# Substitutions in an antibody Fv directed at a VapC toxin

The target was a VapC family toxin from a type II toxin-antitoxin system of Novosphingobium.

Target sequence: MAILIDSSVWIDHFRSPIDAIAGQILAGDVRMHRFVIGELALGSLPDRARFLRFLHALPSIPPSDHEALLAFIGEAALDNKGVGFVDAHLLKACADHGLMLWTHDRRLAEQAERLGLLHTA

Starting Fv, with heavy and light chains each numbered sequentially: VH: EVQLQQSGPELVKPGASVKISCKASGYTRYNQYFNWVKQSPEKSLEWIGEMWALFGFATYNQNFKAKATLTVDQSSSTAYMQLKSLTSEDSAVYYCARSSISDDEDKYYILDVWGTGTTVTVSS VL: DIQMTQSPASLSASVGATVTITCRTSENINNKLAWYQQRQGKSPQLLVYAASNLADGVPSRFSGSGSGTQYSLKINSLQSEDVARYYCQHYDDFIITFGGGTQLEIK

Structure prediction before any mutation:
Amino acid sequence: MAILIDSSVWIDHFRSPIDAIAGQILAGDVRMHRFVIGELALGSLPDRARFLRFLHALPSIPPSDHEALLAFIGEAALDNKGVGFVDAHLLKACADHGLMLWTHDRRLAEQAERLGLLHTA
Amino acid sequence: EVQLQQSGPELVKPGASVKISCKASGYTRYNQYFNWVKQSPEKSLEWIGEMWALFGFATYNQNFKAKATLTVDQSSSTAYMQLKSLTSEDSAVYYCARSSISDDEDKYYILDVWGTGTTVTVSS
Amino acid sequence: DIQMTQSPASLSASVGATVTITCRTSENINNKLAWYQQRQGKSPQLLVYAASNLADGVPSRFSGSGSGTQYSLKINSLQSEDVARYYCQHYDDFIITFGGGTQLEIK
Repeated sequence: MAILIDSSVWIDHFRSPIDAIAGQILAGDVRMHRFVIGELALGSLPDRARFLRFLHALPSIPPSDHEALLAFIGEAALDNKGVGFVDAHLLKACADHGLMLWTHDRRLAEQAERLGLLHTA
Repeated sequence: EVQLQQSGPELVKPGASVKISCKASGYTRYNQYFNWVKQSPEKSLEWIGEMWALFGFATYNQNFKAKATLTVDQSSSTAYMQLKSLTSEDSAVYYCARSSISDDEDKYYILDVWGTGTTVTVSS
Repeated sequence: DIQMTQSPASLSASVGATVTITCRTSENINNKLAWYQQRQGKSPQLLVYAASNLADGVPSRFSGSGSGTQYSLKINSLQSEDVARYYCQHYDDFIITFGGGTQLEIK
């Protein structure tokens, strides 16, 4: 099953490496989303140029249309759940593309689990 | 003291594969970049590729994409290079080398620590 | 890809002489150039980075210079332990390219 990794997991991997991430990348199971790249690019990145180039080399999921995202937020009852705009995009990308979401954000994980989209590591 | 210890010499037949190792000691197994460099008998140097151990991510010189496969075992801080479909042109000394992690652009991708080298001889 | 032309291929000089090795590139590399020394039977060692910065522990008789497409390694007061092969190296966009090397001997 292919997985979509959010910013929280990428950041945690830098701080305390997670062996499974390298394994998943080597297996070709990781998908990237350009909004995750955008969130990471706003942060303080070690080895910024290499890291951004690496992220851009991963297979990428295109962002959803804005109106389709708004419809998904309503259909999935994501309003008032403590998840952000990028989080909603990631959930929709997982639903649309048959991916499981890997996140360390508690509120996002709760919604991913409720929707049957949570990757359990 | 950072050291890169490479596996011993290999004598192999044409058409075979070989896997050589490079074990890092003296620094954390995180944030390590393992480069591989071929030195021909004529002493030319060619960069083969780089393994970013933290992510298991390899970048290759286009000339070596069909020849070399780079892998890593993070738990042992050991990088591997497999060479396949060997010919006499692959007979060389193969070095692993570390590129520095630095915010200083002047130090990006310099090879500041080199392994001892692994001689691969492909007999006809 | 960037082409690196290193010259001369070999040279011989007396102890105490000043020698210069050059590296020409097919396009401007913005001083992203390093020099390495490889003594017989040893691994290469870094001498100079960013065209002109000496690596730690390198004797001051070594110097790097140049810009754009032409770079030089200069050895003043040549010593017998300087017998080695010397390489220039460029890096840009995750690509590492070496010059052909220069064999230095004492005559």

All structures and outcomes here were computed, so every verdict on binding is a prediction and none comes from an assay.

## Heavy-chain loops near target R50 and A22

The first mutant carried heavy Y109L, in CDR-H3, where the tyrosine had lain against target R50 and hydrogen-bonded to it. What Y109L did, in the prediction, was leave binding about as it was, and the starting design remained the incumbent. Leucine kept the packing without the hydrogen bond. Heavy Y108 also met R50, while heavy D103 came close to the like-charged target D47. The tyrosine hydroxyl therefore seemed dispensable.

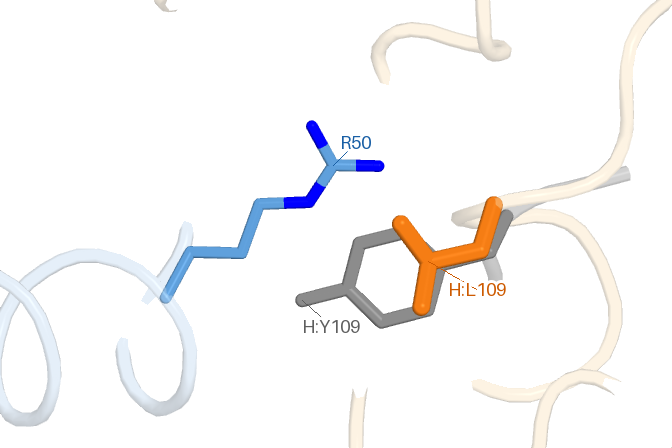
Heavy Y109L beside target R50, with the old side chain in gray, the new one in orange and the target residue in blue. These views use one predicted model apiece and draw its polar contacts as dashes; the text goes by what most predictions agree on, which may be fewer bonds.

Heavy G56V, in CDR-H2, replaced a glycine that had only grazed target A22, I25 and L26. Carrying G56V, the binder was predicted to bind far better, and it became the incumbent. Valine rested against A22 and L26, probably covering nonpolar helix surface that glycine, with no side chain, had left open. The gain came even though heavy W52 parted from target F54, heavy F55 parted from target I25, and heavy Y109 lost its hydrogen bond to target R50.

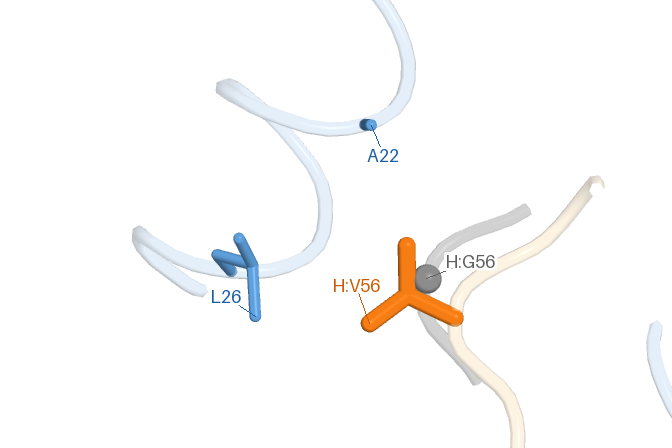
Heavy G56V with target A22 and L26.

Heavy E50W, also in CDR-H2, replaced a glutamate that had formed a salt bridge with target R50. The E50W variant was expected to keep roughly the same affinity and was not adopted. Tryptophan lay against the arginine, heavy W52 and Y109 reached target D47, and light D93 made a backbone hydrogen bond with R50. Heavy Y30 lost a hydrogen bond to target D19. Aromatic rings pair well with arginine, so the new contacts may have compensated for the missing charge pair.

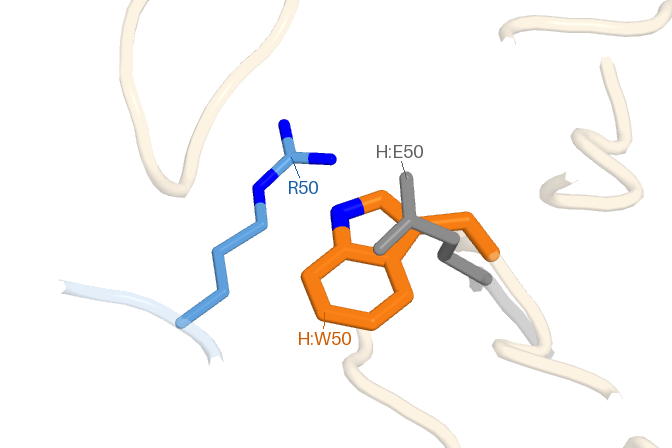
Heavy E50W with target R50.

## CDR-H2 and CDR-H1 along the target helices

Heavy L54T altered a CDR-H2 leucine that had nestled against target H13, F14 and P17, with a backbone hydrogen bond to H13. For the modelled complex, L54T was a strongly affinity-reducing change, and the incumbent stayed. Threonine only brushed target H13 and A22. Heavy W52 and F55 both lost target F14, and the bond from heavy Y30 to target D19 disappeared. A shorter side chain, branched next to the backbone, probably could not fill the leucine's place or keep the neighboring rings seated.

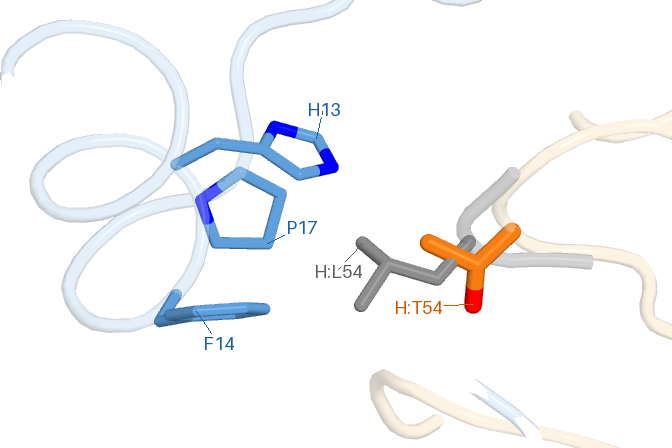
Heavy L54T with target H13, F14 and P17.

The next mutant combined heavy Y33D/V56M. In CDR-H1, Y33 had hydrogen-bonded to target D47 and leaned on target R50, while V56 had covered target A22 and L26. Variant Y33D/V56M behaved computationally as a compromised binder and was set aside. Aspartate formed a salt bridge with R50, methionine retained both of the valine's partners, and heavy Y30 again lost its bond to target D19. An acid near D47 may have been unwelcome, or the flexible methionine may have fitted less snugly, but the two effects could not be separated.

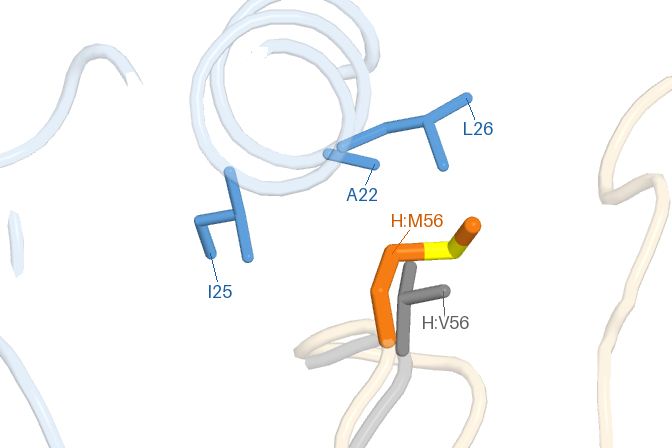
Heavy V56M with target A22, I25 and L26.

Heavy Y33A/light I95P removed the same tyrosine's ring from target D47 and R50, and changed a CDR-L3 isoleucine that had no stable contact with the target. The predicted affinity showed no real departure from the incumbent, which was retained. Alanine scarcely reached R50, and proline made no lasting contact. Heavy Y30 lost its bond to target D19, and light F94 left target A49. However, heavy S102 formed a backbone-to-backbone hydrogen bond with D47, and heavy Y108 met D47 and bonded to the backbone of target R48. CDR-H3 may thus have taken over the tyrosine's role.

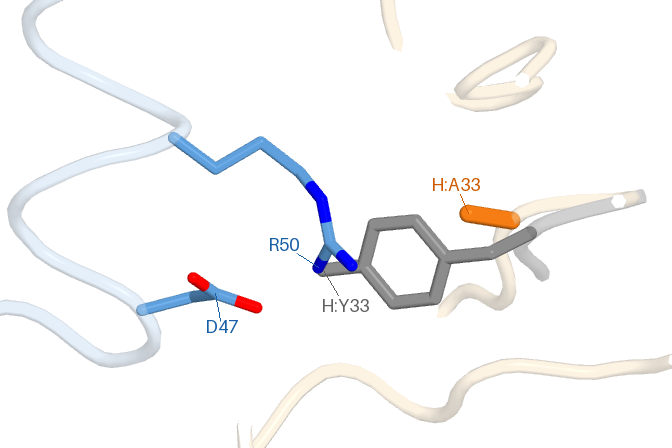
Heavy Y33A with target D47 and R50.

## The target surface from P46 to R53

Heavy I101F/Y108T changed two CDR-H3 residues, neither of which had touched the target consistently in the incumbent. What I101F/Y108T did was boost predicted binding, and this mutant became the incumbent. Phenylalanine settled against the target loop at P46 and D47, and T108 made a backbone hydrogen bond with target R50, while heavy Y109 moved off that arginine. Aromatic rings often sit well against proline, which offered a plausible reason, although neither substitution was tested alone.

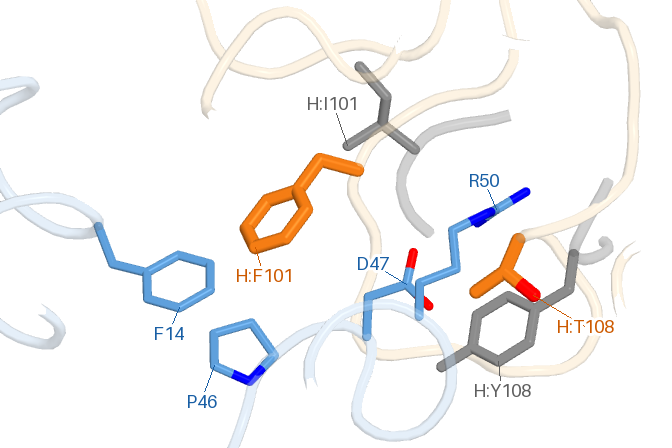
Heavy I101F/Y108T with target F14, P46, D47 and R50.

Heavy E50D shortened the acid that had both lain against target R50 and formed a salt bridge with it. Carrying E50D, the binder was expected to bind much like the incumbent, so glutamate stayed. Aspartate preserved the salt bridge. Heavy T108 and light F94 lost their contacts with R50, whereas light D93 gained a backbone hydrogen bond with it and heavy framework residue Q74 reached target A22. Together with E50W, this suggested that the arginine could be accommodated in several ways.

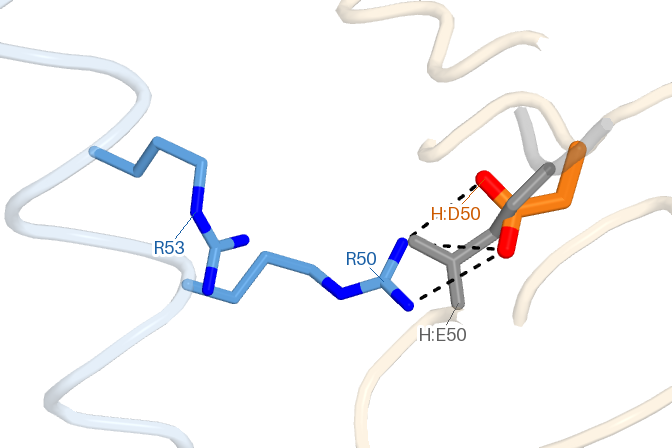
Heavy E50D with target R50 and R53.

Heavy F101H replaced the ring that had rested on target P46 and D47. The F101H variant lost predicted affinity and was not kept. Histidine hydrogen-bonded to D47 but no longer covered P46. At target R50, the heavy T108 hydrogen bond gave way to packing by heavy Y109. Since E50D had shed that bond with little effect, the likelier cause was that a smaller, polar ring could not replace phenylalanine's nonpolar contact.

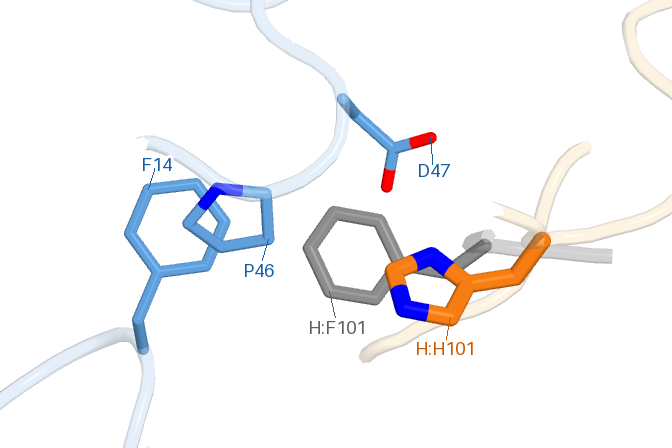
Heavy F101H with target F14, P46 and D47.

Heavy F101Y/light F94Y added a hydroxyl to each of two rings. Heavy F101 had contacted target P46 and D47, and light F94, in CDR-L3, had spanned target A49, R50 and R53. In the modelled complex, this was an affinity-reducing pair, and the incumbent stood. Heavy Y101 retained only D47 and light Y94 only R53, while heavy Y109 again replaced T108 at R50. The hydroxyls may have displaced the rings, since burying such groups without partners is costly. The loss of P46 echoed F101H, but either substitution could have been responsible.

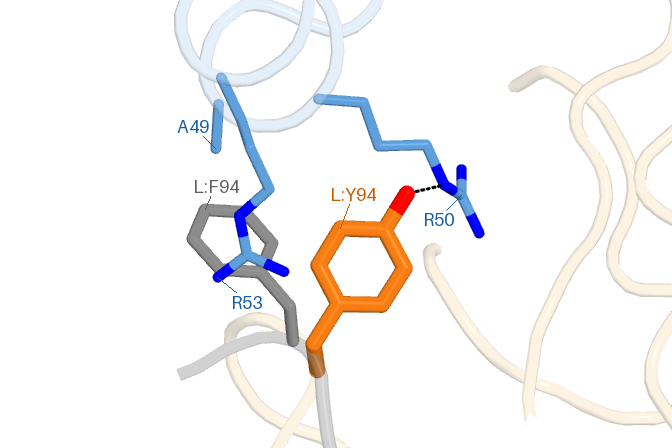
Light F94Y with target A49, R50 and R53.

Heavy Y33W enlarged the CDR-H1 ring that had hydrogen-bonded to target D47 and leaned on target R50. Variant Y33W behaved as a weaker binder in the prediction and was dropped. Tryptophan touched both residues but made no hydrogen bond. Heavy F57 lost target R53, and heavy Y109 took over from T108 at R50. Because the earlier alanine-containing mutant had been tolerated, awkward bulk seemed a better explanation than the missing hydrogen bond alone.

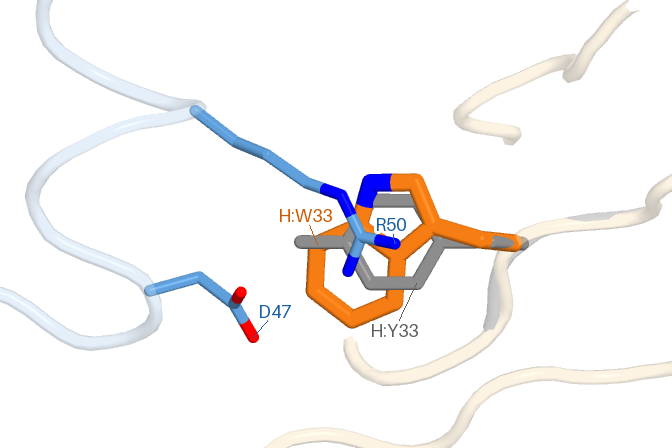
Heavy Y33W with target D47 and R50.

## The CDR-H2 tip and its neighboring loops

Heavy V56L/F57I changed adjacent CDR-H2 residues. Valine had covered target A22 and L26, and phenylalanine had lain across target R53, F54 and A57. Predicted affinity showed a steep decline from the incumbent, which was kept. The complex could not be modelled reliably, so no new contacts could be assigned. A larger residue at 56 or the loss of the ring at 57 might have spoiled the fit, but both ideas remained conjecture.

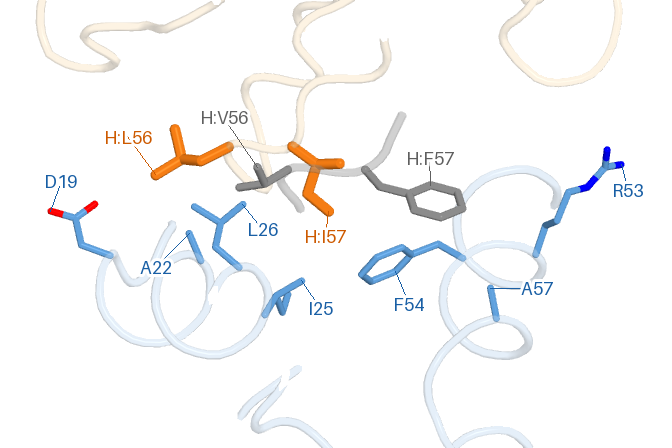
Heavy V56L/F57I with target residues including A22, L26, R53, F54 and A57.

Heavy L54V/light F94Q altered the leucine seated at target H13, F14 and P17, along with the ring over target A49, R50 and R53. What the pair did was sharply reduce predicted binding, and it was discarded. Valine merely skimmed target A22, while glutamine lay against R53 and hydrogen-bonded to it. Heavy W52 exchanged F14 and R50 for target F54, heavy Y33 lost its bond to target D47, heavy F55 reached target I21, and heavy E50 gained a salt bridge with R53. The resemblance to L54T suggested that a short, branched residue had again unseated the loop, though the light-chain substitution may have contributed.

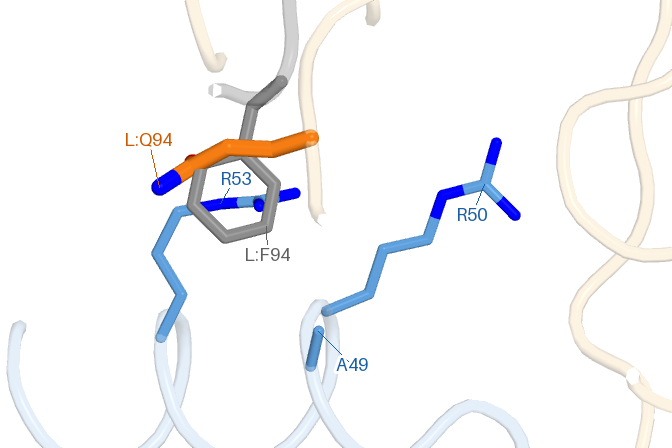
Light F94Q with target A49, R50 and R53.

Heavy W52M/light I95P replaced a CDR-H2 tryptophan that had fitted among target F14, R50 and F51, plus the isoleucine that made no stable target contact. Carrying both, the binder was predicted to bind far worse, and the incumbent remained. Methionine kept R50 and F51 but missed F14, and proline still did not engage the target. Light F94 lost target A49 and R50, although heavy S99 and Y109 gained contact with R50. Since I95P had appeared in a neutral mutant, loss of the broad tryptophan ring was the likelier cause, though it was not isolated.

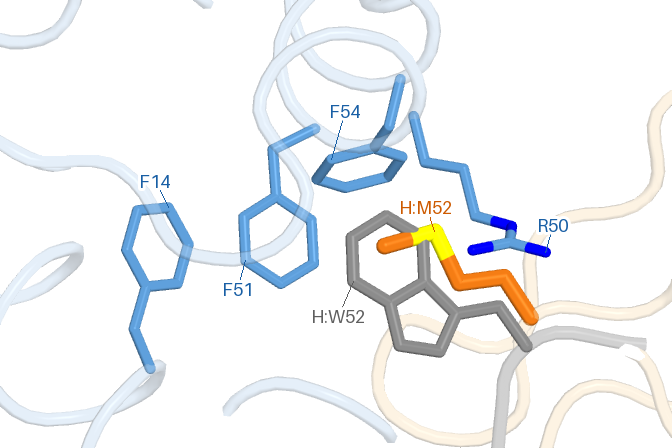
Heavy W52M with target F14, R50, F51 and F54.

Heavy F55W enlarged a CDR-H2 ring that had been surrounded by target W10, H13, F14, F51 and F54. The F55W variant suffered a large loss of computed affinity and was not adopted. Tryptophan kept all those partners and added target I21, but heavy W52 lost F14, and heavy Y109 replaced T108 at target R50. Phenylalanine had probably filled this aromatic pocket already, so extra bulk disturbed its neighbors.

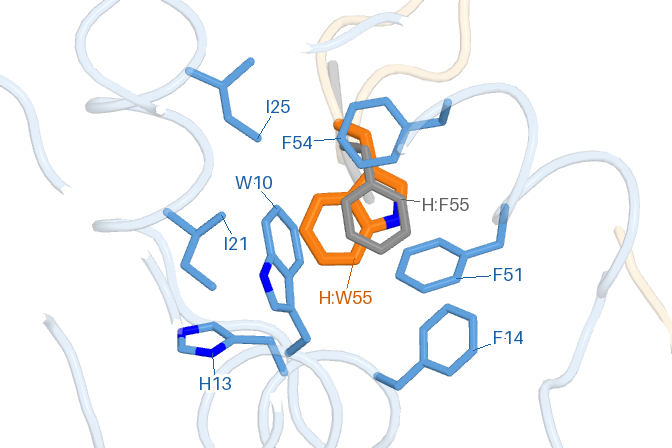
Heavy F55W with target W10, H13, F14, I21, I25, F51 and F54.

Heavy S102E placed an acid in CDR-H3, where serine had made only glancing contact with target D47. For the modelled complex, S102E was an affinity-reducing change, and serine stayed. Glutamate found no steady partner, and heavy Y109 once more replaced T108 at target R50. Repulsion from D47 was possible, but the contacts did not clearly explain the result.

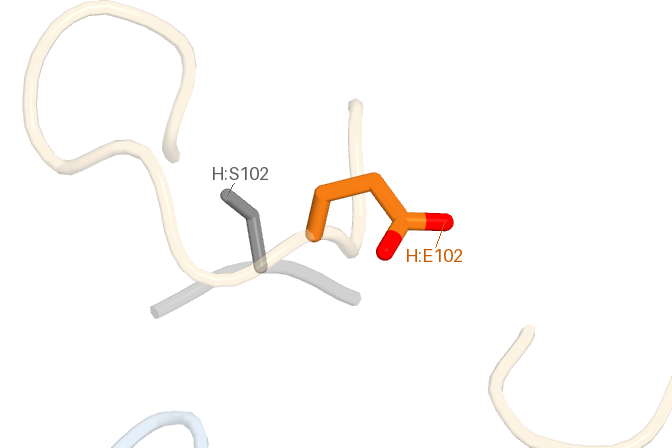
Heavy S102E, with no target residue near enough to be drawn.

## The interface as a whole

The best design carried heavy G56V/I101F/Y108T and an unchanged light chain. Its interface was modelled with confidence, and it was predicted to bind far better than the starting Fv.

Final sequence: VH: EVQLQQSGPELVKPGASVKISCKASGYTRYNQYFNWVKQSPEKSLEWIGEMWALFVFATYNQNFKAKATLTVDQSSSTAYMQLKSLTSEDSAVYYCARSSFSDDEDKTYILDVWGTGTTVTVSS VL: DIQMTQSPASLSASVGATVTITCRTSENINNKLAWYQQRQGKSPQLLVYAASNLADGVPSRFSGSGSGTQYSLKINSLQSEDVARYYCQHYDDFIITFGGGTQLEIK

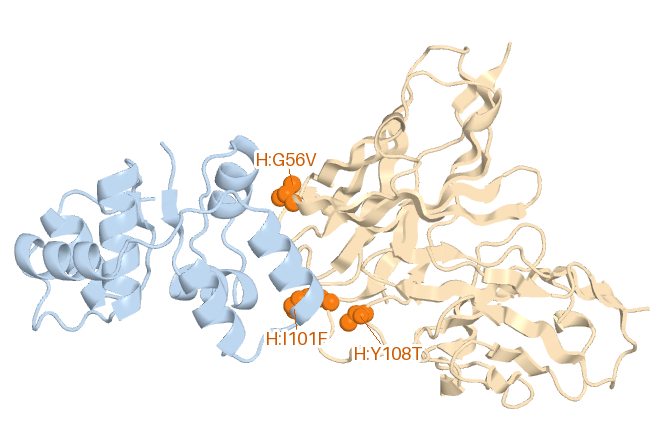
The final complex, with the target in pale blue, the binder in pale orange and the side chains that differ from the start as orange spheres.

Above all, the predictions favored a closely fitted, nonpolar CDR-H2. Heavy W52, L54 and F55 gathered around target F14, with a broad ring at 52, leucine at 54 and phenylalanine in the aromatic pocket at 55. Compact heavy V56 covered target A22 and L26, and heavy F57 lay across target R53, F54 and A57. Beyond this core, the favored design placed plain phenyl rings at heavy 101, against target P46 and D47, and at light 94, over target A49, R50 and R53.

The polar contacts tested around target R50 were more forgiving, with glutamate, aspartate or tryptophan all tolerated at heavy 50. The predictions argued against short, branched residues at heavy 54, tryptophan at heavy 33 or 55, polar rings at heavy 101 and, more tentatively, added acids near target D47. A new hydrogen bond or salt bridge did not rescue mutants that had lost their nonpolar fit.